Student: The target is the TilS substrate binding domain protein from Mycobacterium.

Target sequence: MREDTDLIDTIAARALTAAAAGSGLDTAALTALPGPVRRRVIRRWLLAGGATGLTDKQIRGVDALVTDWHGQGGVAVGSASRGQRLFAGRRDCVLSLRLEPVGKPI

Starting minibinder: MSKRRRDLLNIFLQFLEFLIMVNMKAQFFEAMMIGQKYFGMSAKQLKREFLKYLKKRAKKKKYSKAFKKRVKRYLKDYLKFAKEHGLPHHHQ

Tutor: All structures and binding outcomes here are computed predictions, not experimental measurements.

Student: How does a candidate with L8R, F12I and E30R fare?

Tutor: It scores far below the starting design. On the binder's first helix, Arg8 gains a salt bridge to target Asp4 but gives up leucine's contact with Ile8, while Ile12 still meets target Ile11. On the second helix, Arg30 replaces a salt bridge to target Arg14 with two neighboring positive charges, a likely source of trouble. Binder Tyr38 also loses its hydrogen bond to the target's Asp4 backbone.

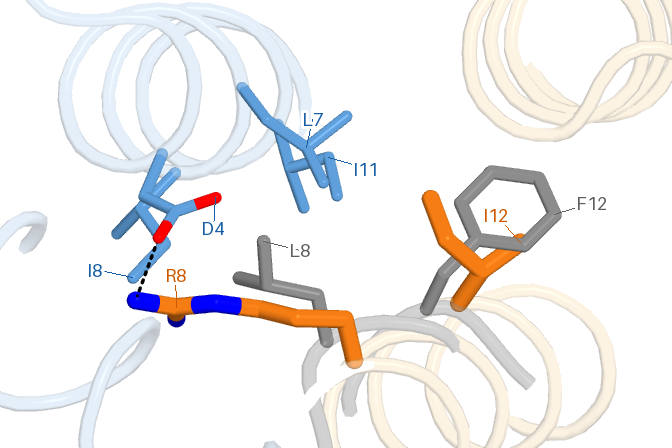
L8R and F12I, with old side chains in gray, new ones in orange, and target Asp4, Leu7, Ile8 and Ile11 in blue. Throughout, dashed lines are the polar contacts of just the one model drawn; a bond that most other predictions lack is treated as absent in the text.

Student: What about F12Y, Q27I and E30D?

Tutor: This candidate scores above the start and becomes the parent sequence. Binder Gln27, on the second helix, has no consistent contact, whereas Ile27 rests against target Arg14, Thr17 and Ala18. Asp30 keeps the salt bridge to Arg14, and Tyr12 only grazes target Leu7 and Ile11. The added nonpolar packing is a plausible explanation, though all three changes arrive together.

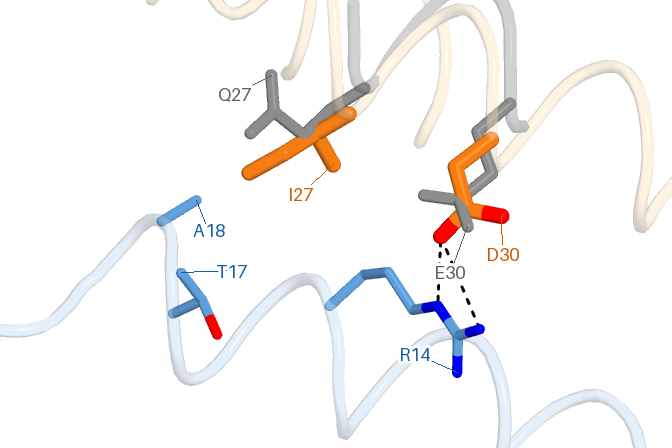
Q27I and E30D beside target Arg14, Thr17 and Ala18.

Student: And R4S with F39Q?

Tutor: The pair scores far below the parent sequence, with no reliable placement on the target. In the parent, binder Arg4 lies against target Met1 and Asp4, and binder Phe39 covers target Leu7. A short serine and a polar glutamine probably cannot replace that packing.

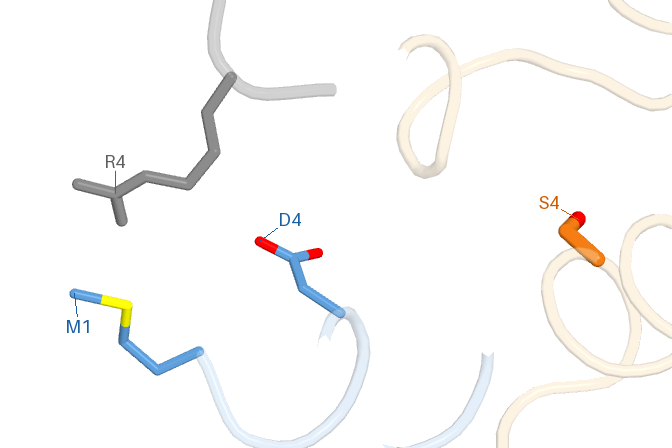
R4S overlaid on the parent's pose, near target Met1 and Asp4.

Student: What happens with L8W and F18Y?

Tutor: They score far below the parent sequence, leaving the binding arrangement uncertain. Binder Leu8 fits against target Asp4, Leu7 and Ile8, where tryptophan may be too bulky. Binder Phe18, farther along the first helix, occupies a patch formed by target Ala18, Ala29, Ala32 and Leu33, whose side chains offer a tyrosine hydroxyl no partner.

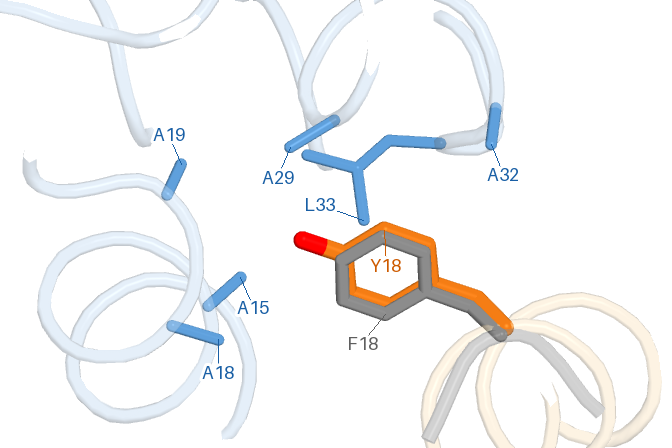
F18Y among target Ala15, Ala18, Ala29, Ala32 and Leu33.

Student: Suppose the changes are R4N, L8I and Y12R.

Tutor: That candidate scores far below the parent sequence and has no dependable pose. Asparagine lacks the reach and charge of binder Arg4 near target Asp4, isoleucine reshapes the side chain facing target Ile8, and Arg12 brings charge toward the target's nonpolar Leu7 and Ile11. Any of these could contribute.

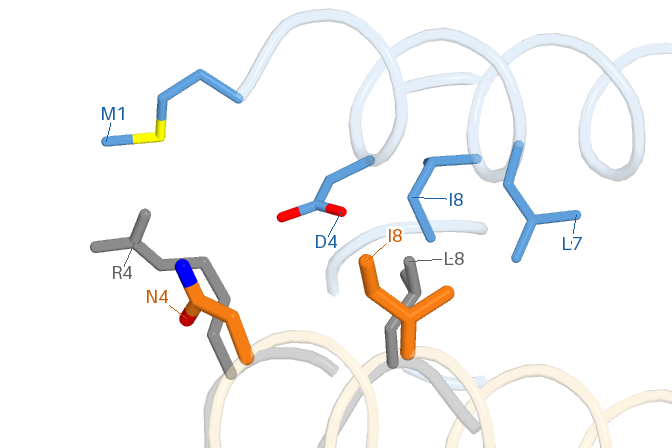
L8I and R4N overlaid on the parent's pose, with target Met1, Asp4, Leu7 and Ile8.

Student: How about F15L and D30W?

Tutor: Far below the parent sequence, with no trustworthy placement. Binder Phe15, on the first helix, spans target Ile11, Arg14, Ala15 and Leu33, and leucine is smaller. Tryptophan at binder position 30 adds bulk and cannot form aspartate's salt bridge to Arg14, which may be the greater cost.

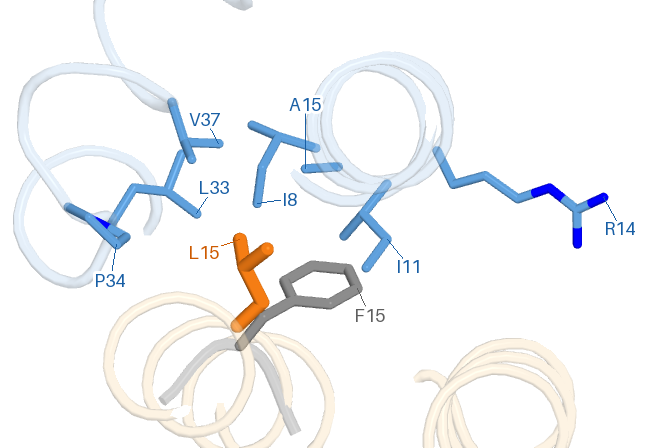
F15L with target Ile11, Arg14, Ala15 and Leu33.

Student: What do R4Q, F18R and I34W do?

Tutor: Together they score far below the parent sequence, and the complex is not predicted with confidence. Gln4 removes a positive charge near target Asp4, while Arg18 introduces one at the target's alanine-rich patch, where burying it should be costly. Tryptophan may also crowd target Thr10 and Arg14, which Ile34 touches from the binder's second helix.

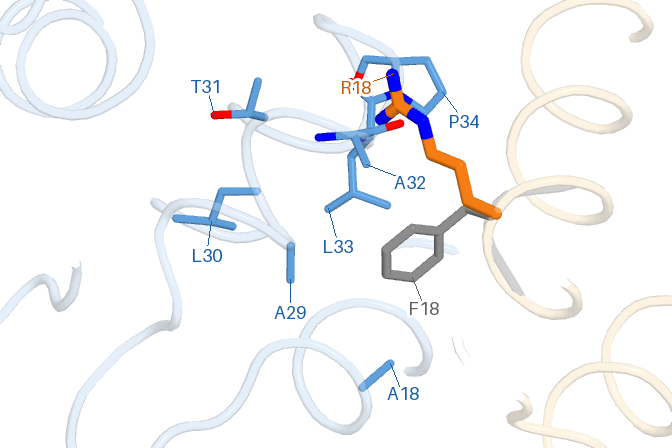
F18R overlaid on the parent's pose, near target Ala18, Ala29, Ala32 and Leu33.

Student: And Y12F, I27F and I34V?

Tutor: These score far below the parent sequence. Binder Phe12 settles against target Ile11, Phe27 keeps target Thr17 and Ala18, and Val34 keeps Thr10. However, binder positions 27 and 34 both lose target Arg14, as does the unchanged Phe15. That suggests packing around this arginine matters alongside pairing with its charge.

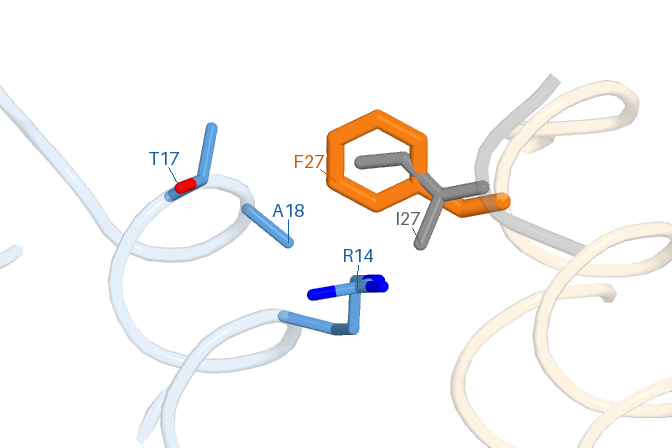
I27F beside target Arg14, Thr17 and Ala18.

Student: Where does a candidate with I27Q, D30E and Y38K land?

Tutor: It lands far below the parent sequence. Binder Glu30 preserves the salt bridge to target Arg14. Lys38, on the second helix, still touches target Glu3 and Leu7, and trades tyrosine's hydrogen bonds with Asp4 for a salt bridge to Glu3. But Gln27 has no lasting contact, and binder Ile34 loses target Thr10 and Arg14. The extra ion pair apparently cannot offset these losses.

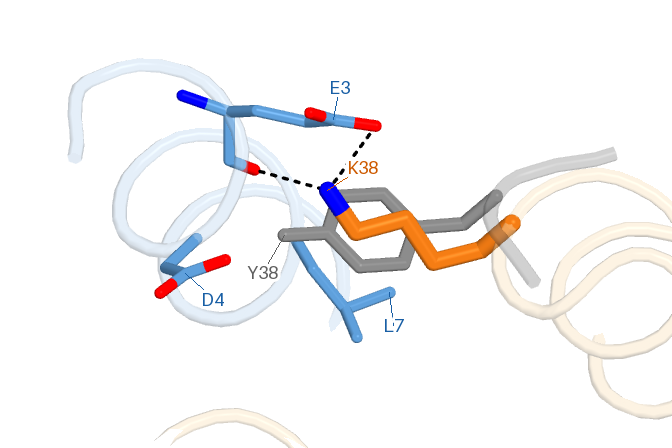
Y38K with target Glu3, Asp4 and Leu7.

Student: What about F18Y paired with I34P?

Tutor: It scores far below the parent sequence, with the binder's position unresolved. Tyr18 again brings a hydroxyl to the target's nonpolar patch. Proline lacks a backbone hydrogen-bond donor and could distort the binder's second helix where Ile34 meets target Thr10 and Arg14. Tyrosine therefore cannot be blamed alone.

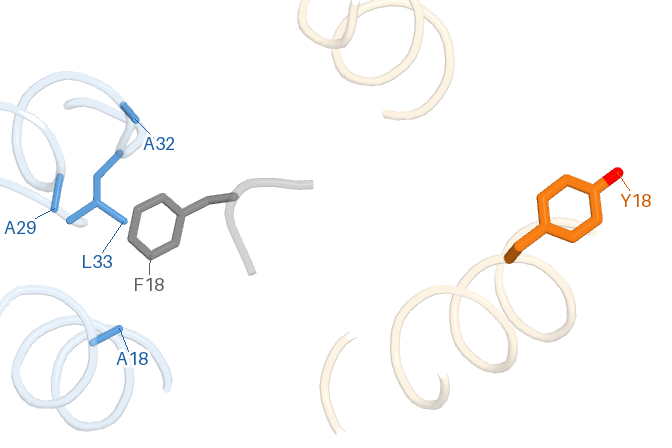
F18Y overlaid on the parent's pose, with target Ala18, Ala29, Ala32 and Leu33.

Student: How do R5Y and F18L compare?

Tutor: They score far below the parent sequence. Binder Arg5 only brushes target Glu3, and Tyr5 finds no regular partner. Leu18 retains target Leu33 but loses all of phenylalanine's alanine contacts. Binder Phe15 also loses Leu33, and Ile27 loses target Arg14. Leucine may be too short to fill the patch, despite being hydrophobic.

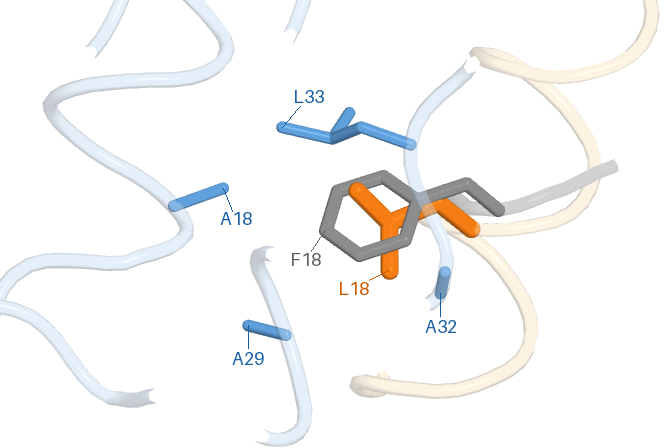
F18L facing target Ala18, Ala29, Ala32 and Leu33.

Student: And I27R with Y38M?

Tutor: This candidate scores far below the parent sequence, and no convincing pose emerges. Arg27 would put positive charge beside target Arg14, where isoleucine supplies nonpolar packing. Met38 gives up the ring lying against target Glu3 and Leu7, along with tyrosine's hydrogen bonds to Glu3 and Asp4. Their separate effects are unknown.

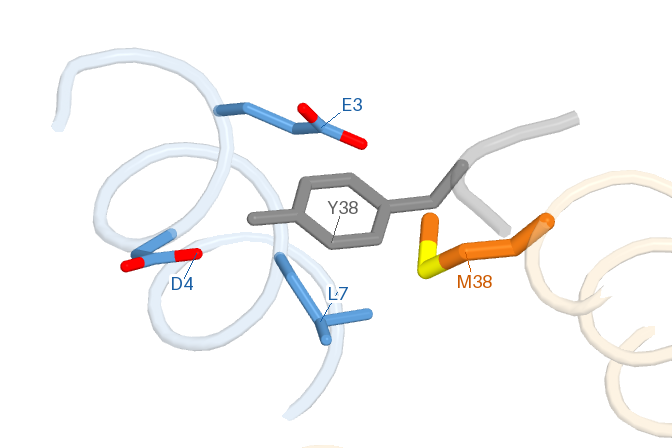
Y38M near target Glu3, Asp4 and Leu7.

Student: What comes of F15N and M24S?

Tutor: They score about level with the parent sequence, which stays in place. Of phenylalanine's partners, binder Asn15 keeps only target Ile11. Ser24, in the loop between the binder's helices, scarcely reaches target Ala18, which methionine packs against. Binder Phe18 gains target Ala15, but the contacts do not really explain the tolerance. Neither original side chain seems indispensable here.

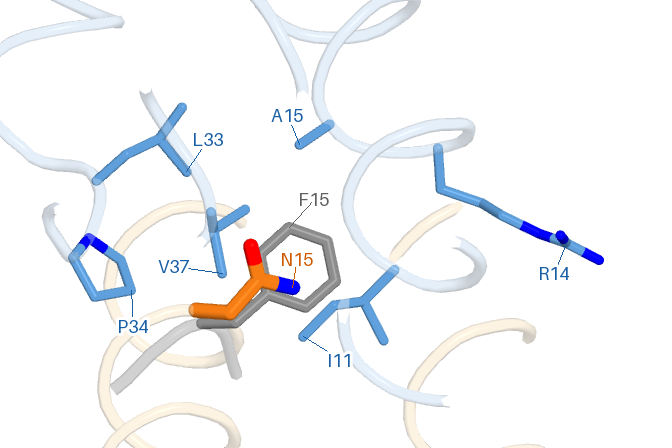
F15N with target Ile11, Arg14, Ala15 and Leu33.

Student: What about F18M and Y38F?

Tutor: This pair scores above the parent sequence and replaces it. Binder Met18 keeps target Ala18, Ala32 and Leu33 and exchanges Ala29 for Ala15, perhaps because its flexible chain molds to the patch. Binder Val22 picks up Ala29 and Gln14 gains a hydrogen bond to the Ala32 backbone, though Phe15 loses Leu33. Phe38 still lies against target Glu3 and Leu7, so tyrosine's hydrogen bonds look dispensable. Neither change can take sole credit.

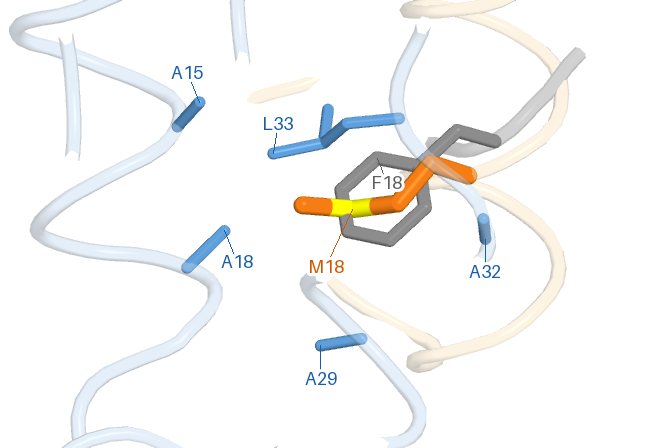
F18M among target Ala15, Ala18, Ala29, Ala32 and Leu33.

Student: How does that parent respond to I11V and F38L?

Tutor: The candidate scores far below it and cannot be placed reliably. Ile11, on the binder's first helix, touches Pro34 in a target loop, and binder Phe38 covers target Glu3 and Leu7. Both replacements are hydrophobic but smaller, so they may leave gaps.

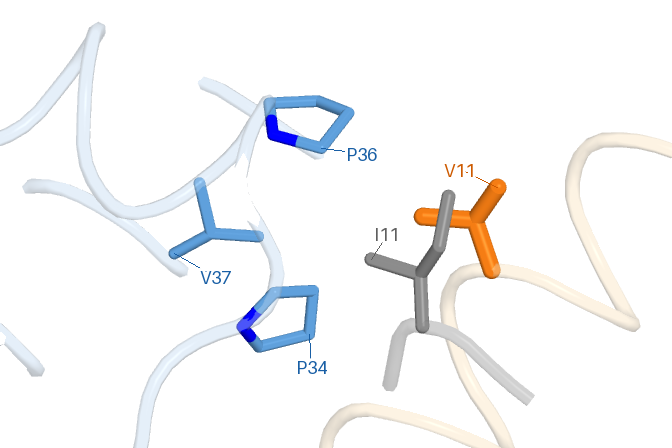
I11V near target Pro34, Pro36 and Val37.

Student: And R5M, F15I and M18L?

Tutor: They score far below the parent sequence, with the pose in doubt. Met5 cannot make the salt bridge that binder Arg5 now forms with target Glu3. Ile15 replaces the ring against target Ile11, Arg14 and Ala15 with a branched chain. Leu18 may again lack the reach to cover the target's alanines.

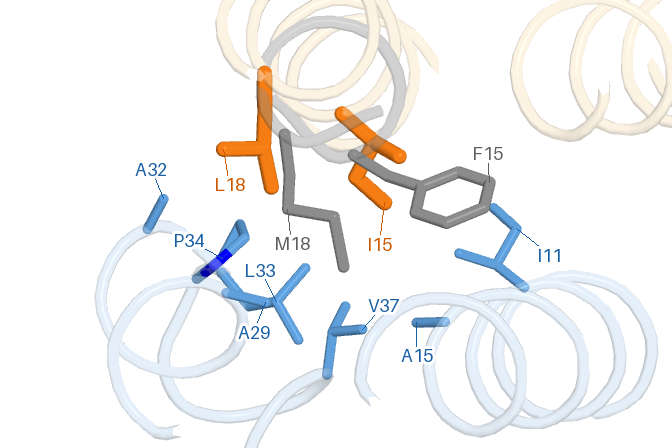
M18L and F15I with target Ile11, Ala15, Ala29, Ala32 and Leu33.

Student: What is the result for F15V and I27H?

Tutor: It scores below the parent sequence. Binder Val15 keeps target Ile11 but swaps Arg14 and Ala15 for Leu33, Pro34 and Val37. His27 hydrogen-bonds to target Thr17 and keeps Ala18, yet loses Arg14. Binder Met18 loses target Ala18, while Tyr12 and Asp30 gain packing on target Ile11 and Arg14, respectively. Since position 15 tolerates asparagine in another candidate, losing Ile27 may matter more.

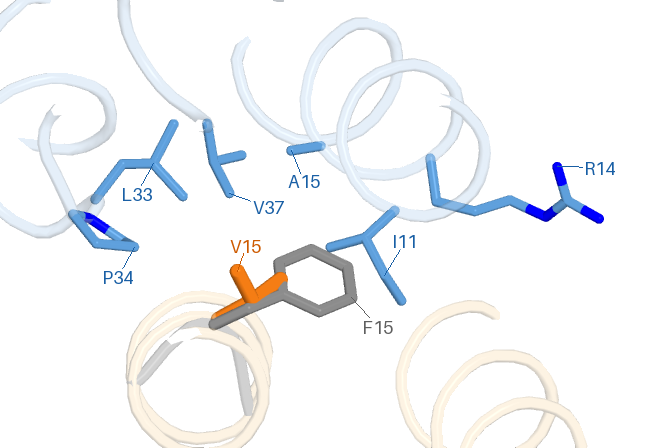
F15V with target Ile11, Arg14, Ala15, Leu33, Pro34 and Val37.

Student: How about R5K, L8I and I34L?

Tutor: That scores below the parent sequence. Binder Lys5 keeps the charge but not the salt bridge to target Glu3. Ile8 retains leucine's contacts with target Asp4 and Ile8. Leu34 keeps target Thr10 but exchanges Arg14 for Leu7, and binder Tyr12 gains target Ile11. The lost Glu3 and Arg14 contacts are the likeliest costs.

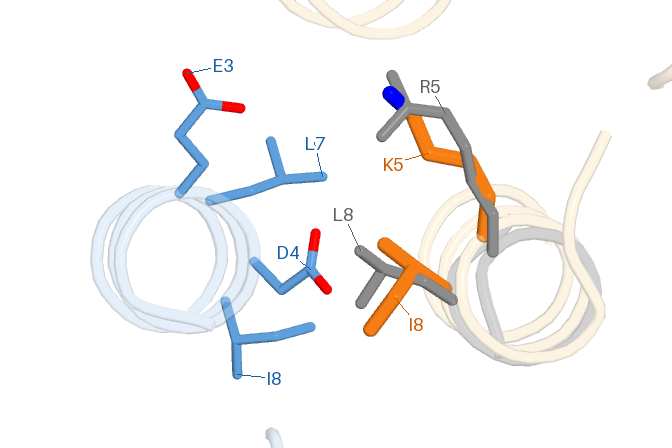
L8I and R5K beside target Glu3, Asp4, Leu7 and Ile8.

Student: Which design is best overall?

Tutor: The one carrying F12Y, Q27I and E30D together with F18M and Y38F. It scores far above the start, and its interface is predicted with confidence.

Final sequence: MSKRRRDLLNIYLQFLEMLIMVNMKAIFFDAMMIGQKFFGMSAKQLKREFLKYLKKRAKKKKYSKAFKKRVKRYLKDYLKFAKEHGLPHHHQ

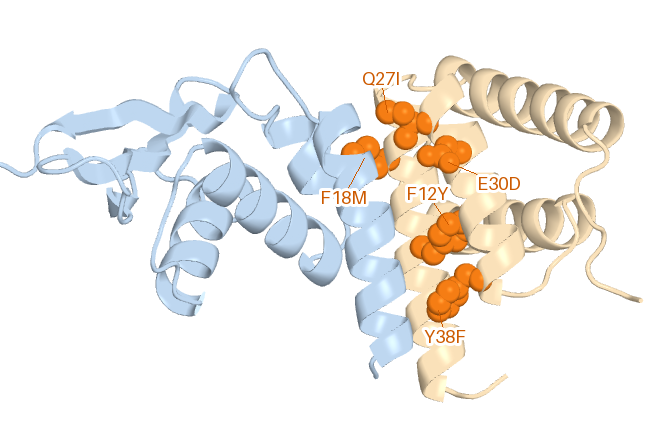
The final complex, with the target in pale blue, the binder in pale orange, and side chains that differ from the start as orange spheres.

Student: So what does this target want from a binder?

Tutor: The predictions favor well-fitted nonpolar side chains along two helices, supported by complementary charges. At the target's Ala15, Ala18, Ala32 and Leu33, they favor methionine at binder position 18, with phenylalanine also workable. Around target Arg14, they favor an acid at binder position 30 and isoleucines at 27 and 34 to pack against the arginine and the nearby threonines.

Near the target's N-terminus, the preferred binder has Arg4 and Arg5 pairing with target Asp4 and Glu3, Leu8 against target Ile8, and aromatic rings at 38 and 39 over target Leu7. Binder Ile11 and Gln14 meet target Pro34, while positions 15 and 24 appear more forgiving.

Most changes are seen only in combination, so the cautions are inferences. The predictions disfavor positive charge facing target Arg14, tyrosine, arginine or leucine at binder position 18, tryptophan or proline at 34, and new polar contacts that come at the expense of existing packing.